Tuning a minibinder against an ArsR-type helix-turn-helix domain

The target is an ArsR-type helix-turn-helix protein from Pseudomonadota. The site is largely helical, joining a stretch near the start of the chain to another near its end.

Target sequence: MRPSTRKPSPEPAGTSAELMESASEAAAELLKAMANPQRLRVLCLLVEREMSVGEINALVPISQSALSQHLAVLRENNLVATRREAQTVFYSVADGTVHDVIEVLHRNLCGPAQG

Starting binder, 87 residues: PSFSERIVRQVERMGEEAIAELAPYLNPKERRELEEEIRAMKDIIKAVANNADDRDPRARFMLLALAGGLGKVLAETAKEVKEKAAQ

Predicted structure:
Amino acid sequence: MRPSTRKPSPEPAGTSAELMESASEAAAELLKAMANPQRLRVLCLLVEREMSVGEINALVPISQSALSQHLAVLRENNLVATRREAQTVFYSVADGTVHDVIEVLHRNLCGPAQG
Amino acid sequence: PSFSERIVRQVERMGEEAIAELAPYLNPKERRELEEEIRAMKDIIKAVANNADDRDPRARFMLLALAGGLGKVLAETAKEVKEKAAQ
């Protein structure tokens, strides 16, 4: 048994609690950005491949202004990245943990009918 | 119940409670939009739970983080809805 109450030490439990709090904060940001069915559909498309705004709009039947606003929300929350090629901007899902979560969702919510 | 089942039940109750709490402050269109947003978040968490290996510590950690994240979102939403209604 360690006398862990004698002094502050590196916190194994604190490390786990800090990771959980940080992960919960990240999860909250992800859920807020995805709290709109159209934004979730956009993320599902982008996890498959990089797309221009025009390509996304061809597959997501909403107004151009609504799509632009959704893309802005995703960009502001670091859920997507952009790459410019000449006069065209391409969107993709941001690298790292966001990508991994969206791939799981893609398998379960965004692809063929569930079941 | 399995860990994933407990998380799903928790998330379902959180959604039900949030809708019940906030519906009196919303017109029918706003209520439907809130219900759709909450349903989308619940469906996200349920999809992860359906793919989770309940014995995998990383999957359990992710599910806890998602449930905690939902709680944070719902608390923020409740504050915003009630503040708007009070103006």
């Amino acid at each position: 048994m360690r006398p862990s109450t004698r002094k502050p030490s590196p916190e194994p439990a604190g490390t786990s609690a800090e990771l959980m709090e940080s992960a919960s904060e990240a999860a909250a940001e992800l859920l807020k950005a995805m709290a709109n069915p159209q934004r979730l559909r956009v993320l599902c498309l982008l996890v498959e491949r990089e797309m221009s705004v025009g390509e996304i709009n061809a597959l997501v039947p909403i107004s151009q202004s609504a799509l632009s606003q959704h893309l802005a929300v995703l960009r502001e929350n670091n859920l997507v990245a952009t790459r410019r090629e000449a006069q065209t901007v391409f969107y993709s899902v941001a690298d790292g943990t966001v990508h991994d979560v969206i791939e799981v969702l893609h398998r379960n919510l965004c692809g063929p009918a569930q079941g | 119940p399995s860990f994933s089942e407990r998380i799903v039940r928790q998330v379902e109750r959180m959604g039900e409670e949030a809708i019940a709490e906030l519906a009196p402050y919303l017109n029918p269109k706003e209520r439907r939009e809130l219900e759709e947003e909450i349903r989308a978040m619940k469906d996200i968490i349920k999809a992860v739970a359906n793919n989770a290996d309940d014995r995998d510590p990383r999957a359990r950690f992710m599910l806890l983080a998602l449930a905690g994240g939902l709680g944070k979102v719902l608390a923020e939403t409740a504050k915003e809805v009630k503040e708007k209604a009070a103006q």

The binder's second helix meets target L31, M34, A35, L105, N108 and L109, while its third runs along target L19 to K32. All structures and binding changes here are computed, with nothing measured in a lab. Each round mutates the binder and compares the result with the incumbent, the best design so far.

Does R9E make the binder less sticky toward the target? No, it is predicted to be equally sticky. This first-helix position makes no lasting target contact with either charge, and the starting design remains the incumbent.

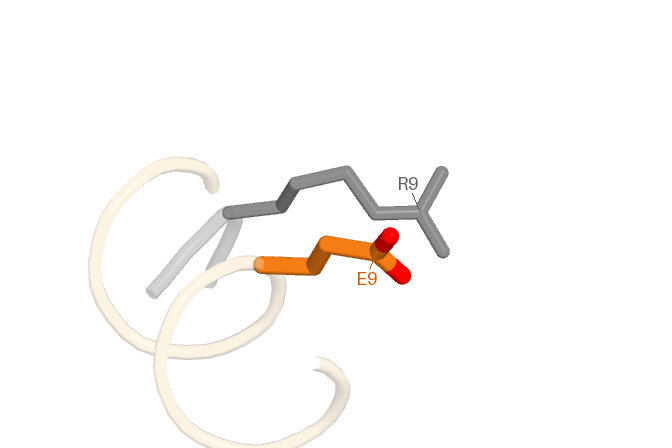
R9E, with no target residue near enough to draw; close-ups show old side chains in gray, new ones in orange and target residues in blue. Each close-up shows one of several predicted models, with close polar atoms joined by dashes; only those that persist from model to model count as bonds in the text.

Would D43N hurt binding? No, the prediction shows no real effect. The second-helix aspartate only grazes target L109, and the neutral asparagine has no consistent contact, so little seems to depend on this charge. D43 stays.

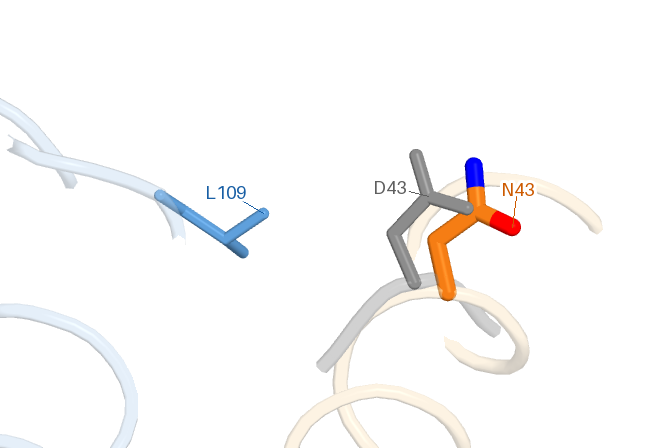
D43N beside target L109.

Is N51Q an upgrade? No, it is a predicted sidegrade. The longer amide, also on the second helix, trades a hydrogen bond to target N108 for contact with target V104. The two may offset each other, and N51 stays.

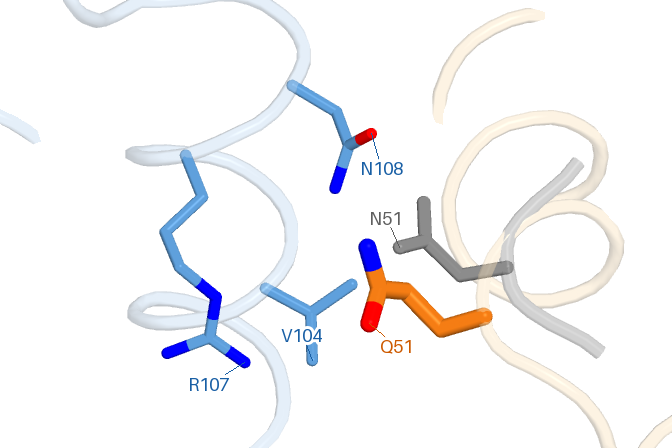
N51Q with target V104, R107 and N108.

Which way does affinity move with L70T and V73Q in the third helix? Computed affinity stays put. Position 70 only brushes target L31 before and after, while Q73 keeps the valine's contact with target K32 but loses A28. Both polar replacements seem tolerated, but neither is kept.

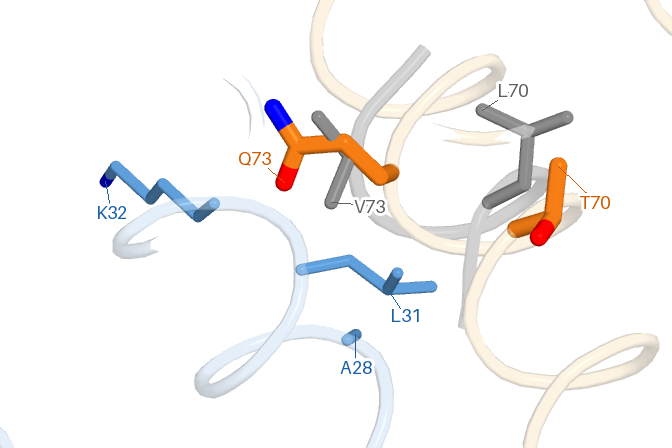
V73Q and L70T with target A28, L31 and K32.

True or false: E37N, D43L and K72L together weaken binding. False, the binder is predicted to become stronger, and this is the new incumbent. On the second helix, N37 hydrogen-bonds to the backbone of target A35, which the glutamate only skimmed, and L43 settles against target L109. On the third, L72 gives up a salt bridge to target E21 but still lies along S24, E25 and A28. Binder N51 also loses its bond to target N108. Added nonpolar contact may outweigh the lost bonds, though no single mutation can take the credit.

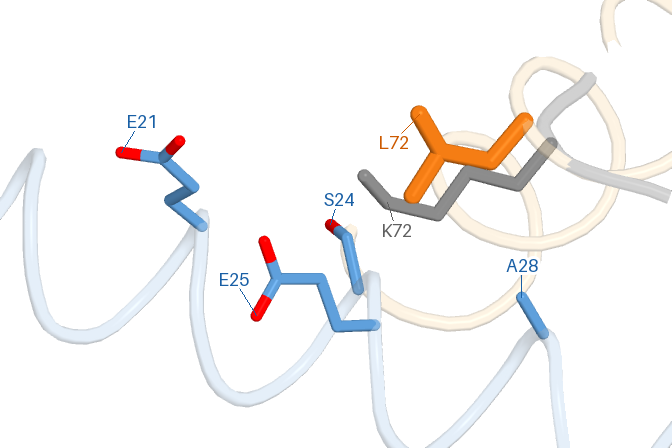
K72L with target E21, S24, E25 and A28.

Does the reversal N37E leave the binder less sticky? No, its predicted stickiness is about the same. The hydrogen bond to target A35 fades to a glancing contact, suggesting that it contributes little to the previous gain. The incumbent keeps N37.

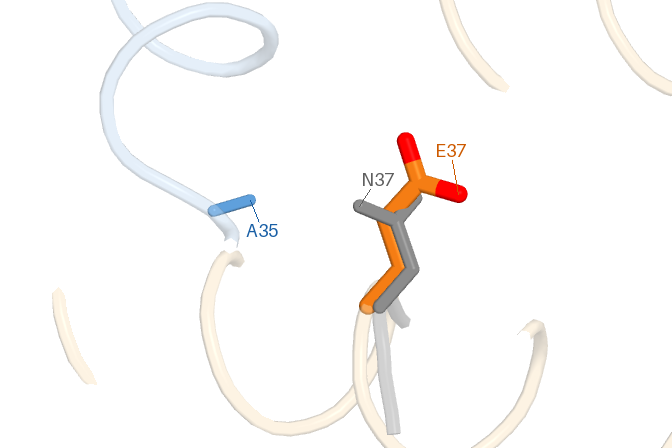
N37E beside target A35.

Would A40L hurt how the binder holds on? No, it is expected to help, and it joins the incumbent. The second-helix alanine reaches only target A35, whereas leucine also covers N36, P37 and the target's own L40. The larger nonpolar side chain probably buries more of this loop and the adjoining helix.

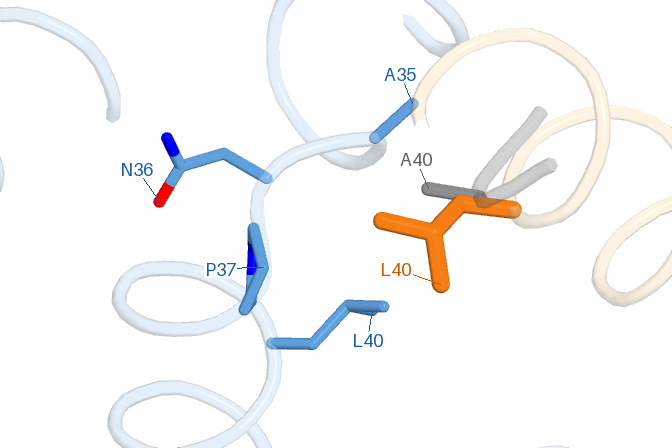
Binder A40L with target A35, N36, P37 and L40.

Is the combination I44A, V48I and V73L an upgrade? No, it is a large predicted downgrade, and it is dropped. Binder I44 spans target L31, M34, A35 and L105, but alanine retains only L105. Position 48 still meets target V101, L73 adds target L31 to A28 and K32, and binder N37 loses its hydrogen bond. A cavity in the hydrophobic center at 44 is the likeliest cause, although crowding by the two larger residues is also possible.

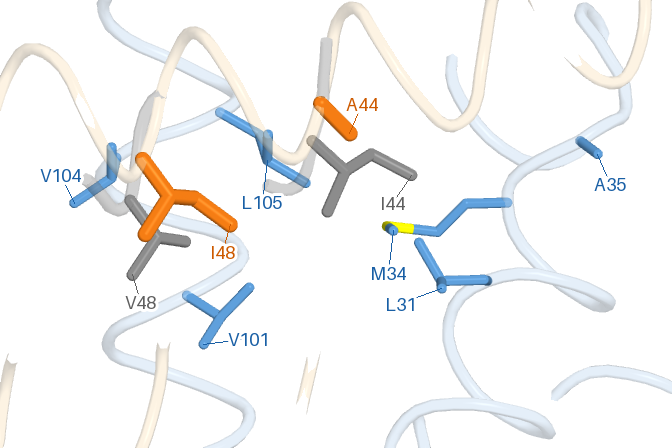
I44A and V48I with target L31, M34, A35, V101, V104 and L105.

Where does affinity go with L43D and M62F? Upward, in the prediction, making this the incumbent. The restored D43 touches target L109 as the leucine does. On the third helix, M62 only grazes target T97, while F62 rests on V101. Elsewhere, binder A47 gains target N108, binder V48 loses target V101, and the two L40 side chains part. An aromatic ring against valine is a plausible source of the gain, but M62F is not tested alone.

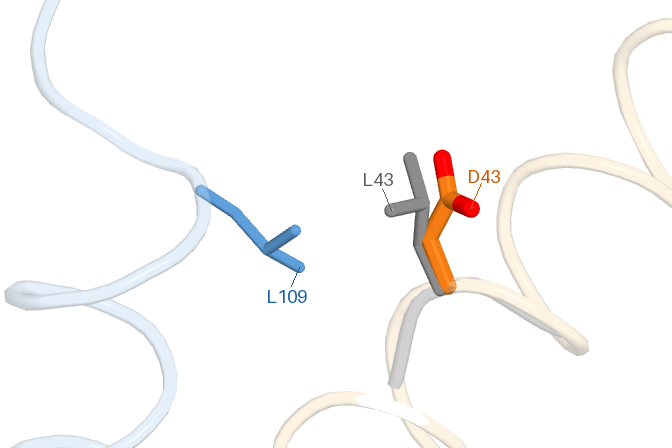
L43D beside target L109.

True or false: G68A makes a weaker binder. False, modelled binding hardly shifts. Both residues just brush target S24 from the third helix, so there seems to be room for a methyl group. The two L40 residues meet again and binder N51 bonds to target R107, without clear benefit. G68 stays.

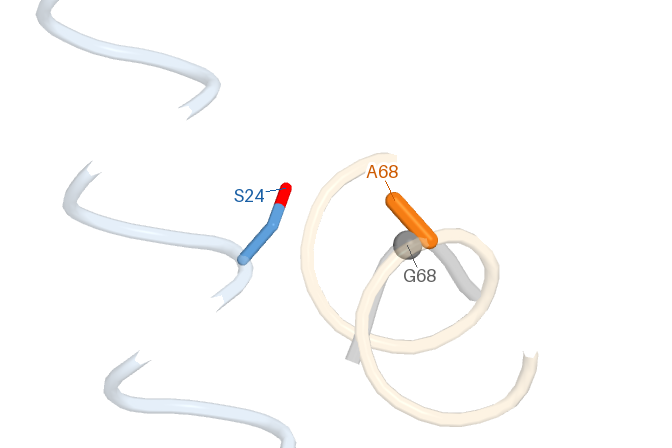
G68A beside target S24.

Do L40A, L66G and L72I make the binder less sticky? Yes, it is predicted to be less sticky, and the incumbent stands. A40 lets go of target N36 and P37, G66 nearly loses the leucine's contact with target L31, and binder F62 leaves target V101. I72 keeps the same partners as L72. Undoing A40L probably costs something, and glycine may both leave a gap and loosen the third helix.

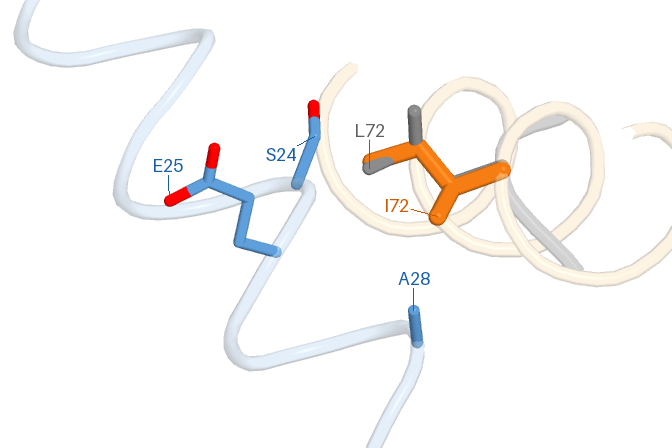
L72I with target S24, E25 and A28.

Would L64V with L72Y hurt binding? No, little effect is expected. The smaller V64 still reaches target M20. Y72 keeps target S24 and E25 and trades A28 for a hydrogen bond to E21, perhaps an even exchange. Neither is carried forward.

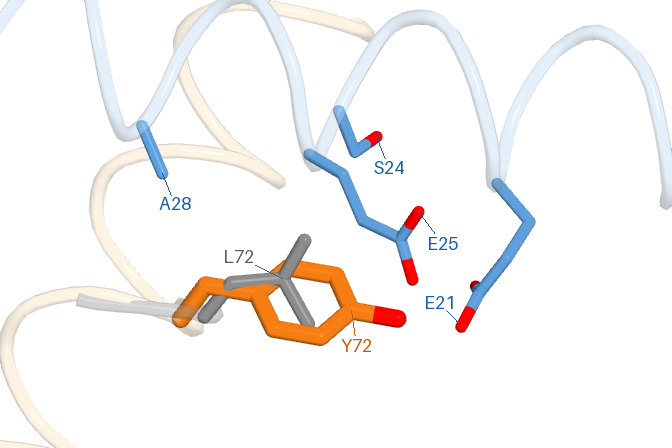
L72Y with target E21, S24, E25 and A28.

Is the set M41R, G68A and L72K an upgrade? No, it is a predicted downgrade and is set aside. R41 keeps the methionine's contacts with target L31 and A35, adds K32 and bonds to the L31 backbone. K72 restores the salt bridge to target E21, and A68 still skims S24. Binder N37 loses its hydrogen bond, while N51 gains one to target R107 and the L40 pair reconnects. Since G68A alone is neutral, suspicion falls on the new charges: arginine sits between nonpolar residues and a like-charged lysine, and K72 may suit its patch less well than leucine.

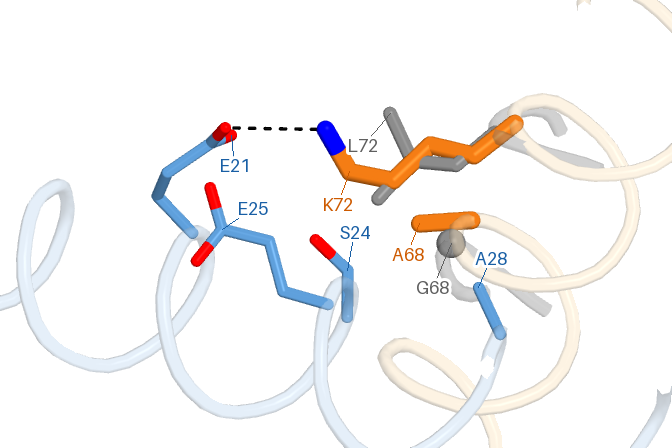
L72K and G68A with target E21, S24, E25 and A28.

Which direction does affinity take with L64I? Neither, according to the prediction. Both isomers lie against target M20, which seems indifferent to their branching, and a new bond from binder N51 to target R107 brings no evident gain. L64 stays.

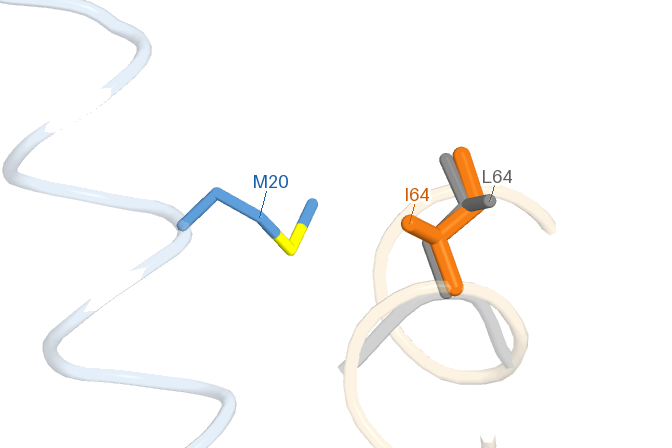
L64I beside target M20.

True or false: A65T weakens binding. False, predicted strength is nearly unchanged. Threonine sits against target A23 as alanine does, so this third-helix position appears to accept a little more bulk. A65 stays.

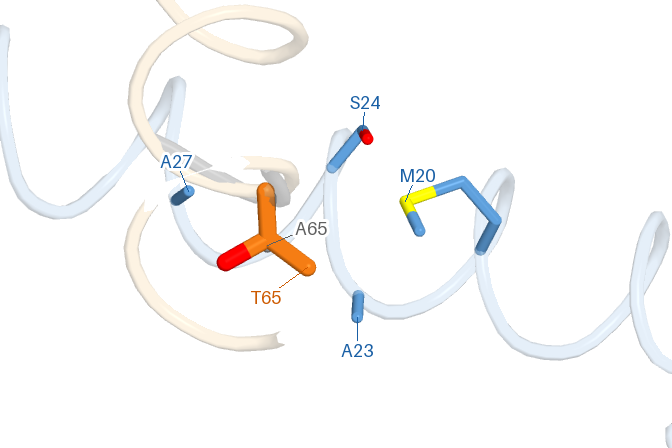
A65T with target M20, A23, S24 and A27.

Does G69F make the binder less sticky? Yes, far less by prediction, and it is discarded. The third-helix glycine lightly touches target S24, A27, A28 and L31, whereas the variant yields no reliable bound arrangement from which to read contacts. Glycine probably lets the helices approach closely, leaving no room for a ring.

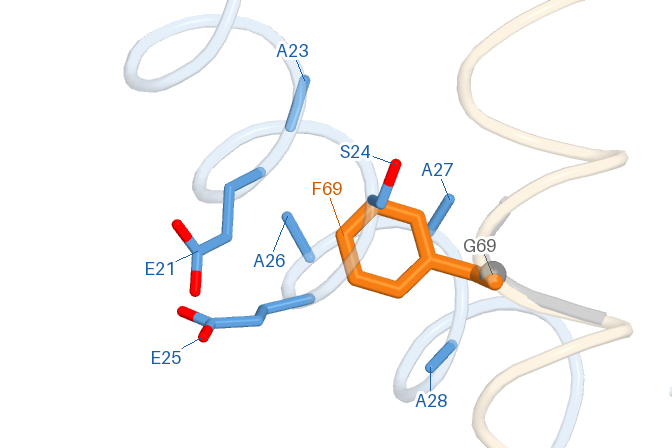
G69F laid onto the earlier design's pose, with target E21 and A23 through A28.

The best design is the incumbent formed by L43D and M62F. It differs from the start by E37N, A40L, M62F and K72L, and is predicted to bind far better, with a confidently modelled interface.

Final binder: PSFSERIVRQVERMGEEAIAELAPYLNPKERRELEENIRLMKDIIKAVANNADDRDPRARFFLLALAGGLGLVLAETAKEVKEKAAQ

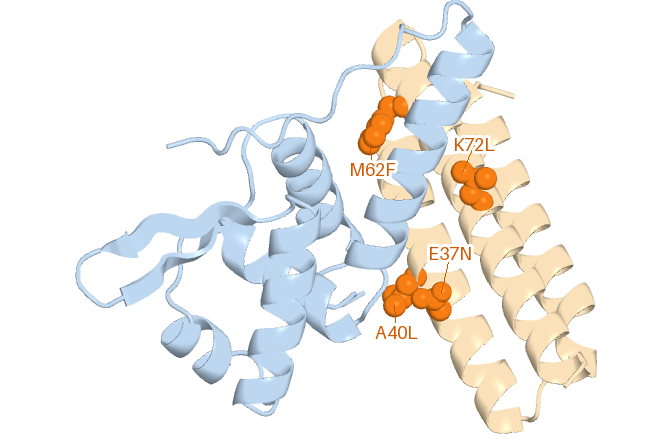
The final complex, with the target pale blue, the binder pale orange and side chains that differ from the start as orange spheres.

For this target, the predictions favor a nonpolar center: binder M41, I44, I45 and L66 around target L31, with I44 also reaching M34, A35 and L105. They favor leucine over alanine at binder 40, against target A35 to P37. From combined mutations, they also lean toward phenylalanine at 62 against target V101 and an uncharged residue at 72 along target S24, E25 and A28. Binder F61 on target L19, M20 and A23, and the salt bridge from binder E76 to target K32, persist but are untested.

Binder positions 37, 43, 51, 64, 65 and 68 tolerate the modest changes tried, and extra hydrogen bonds bring no dependable predicted gain. Above all, the predictions argue against bulk at binder 69 and, less certainly, against shrinking 44 or 66 or putting positive charge at 41 or 72.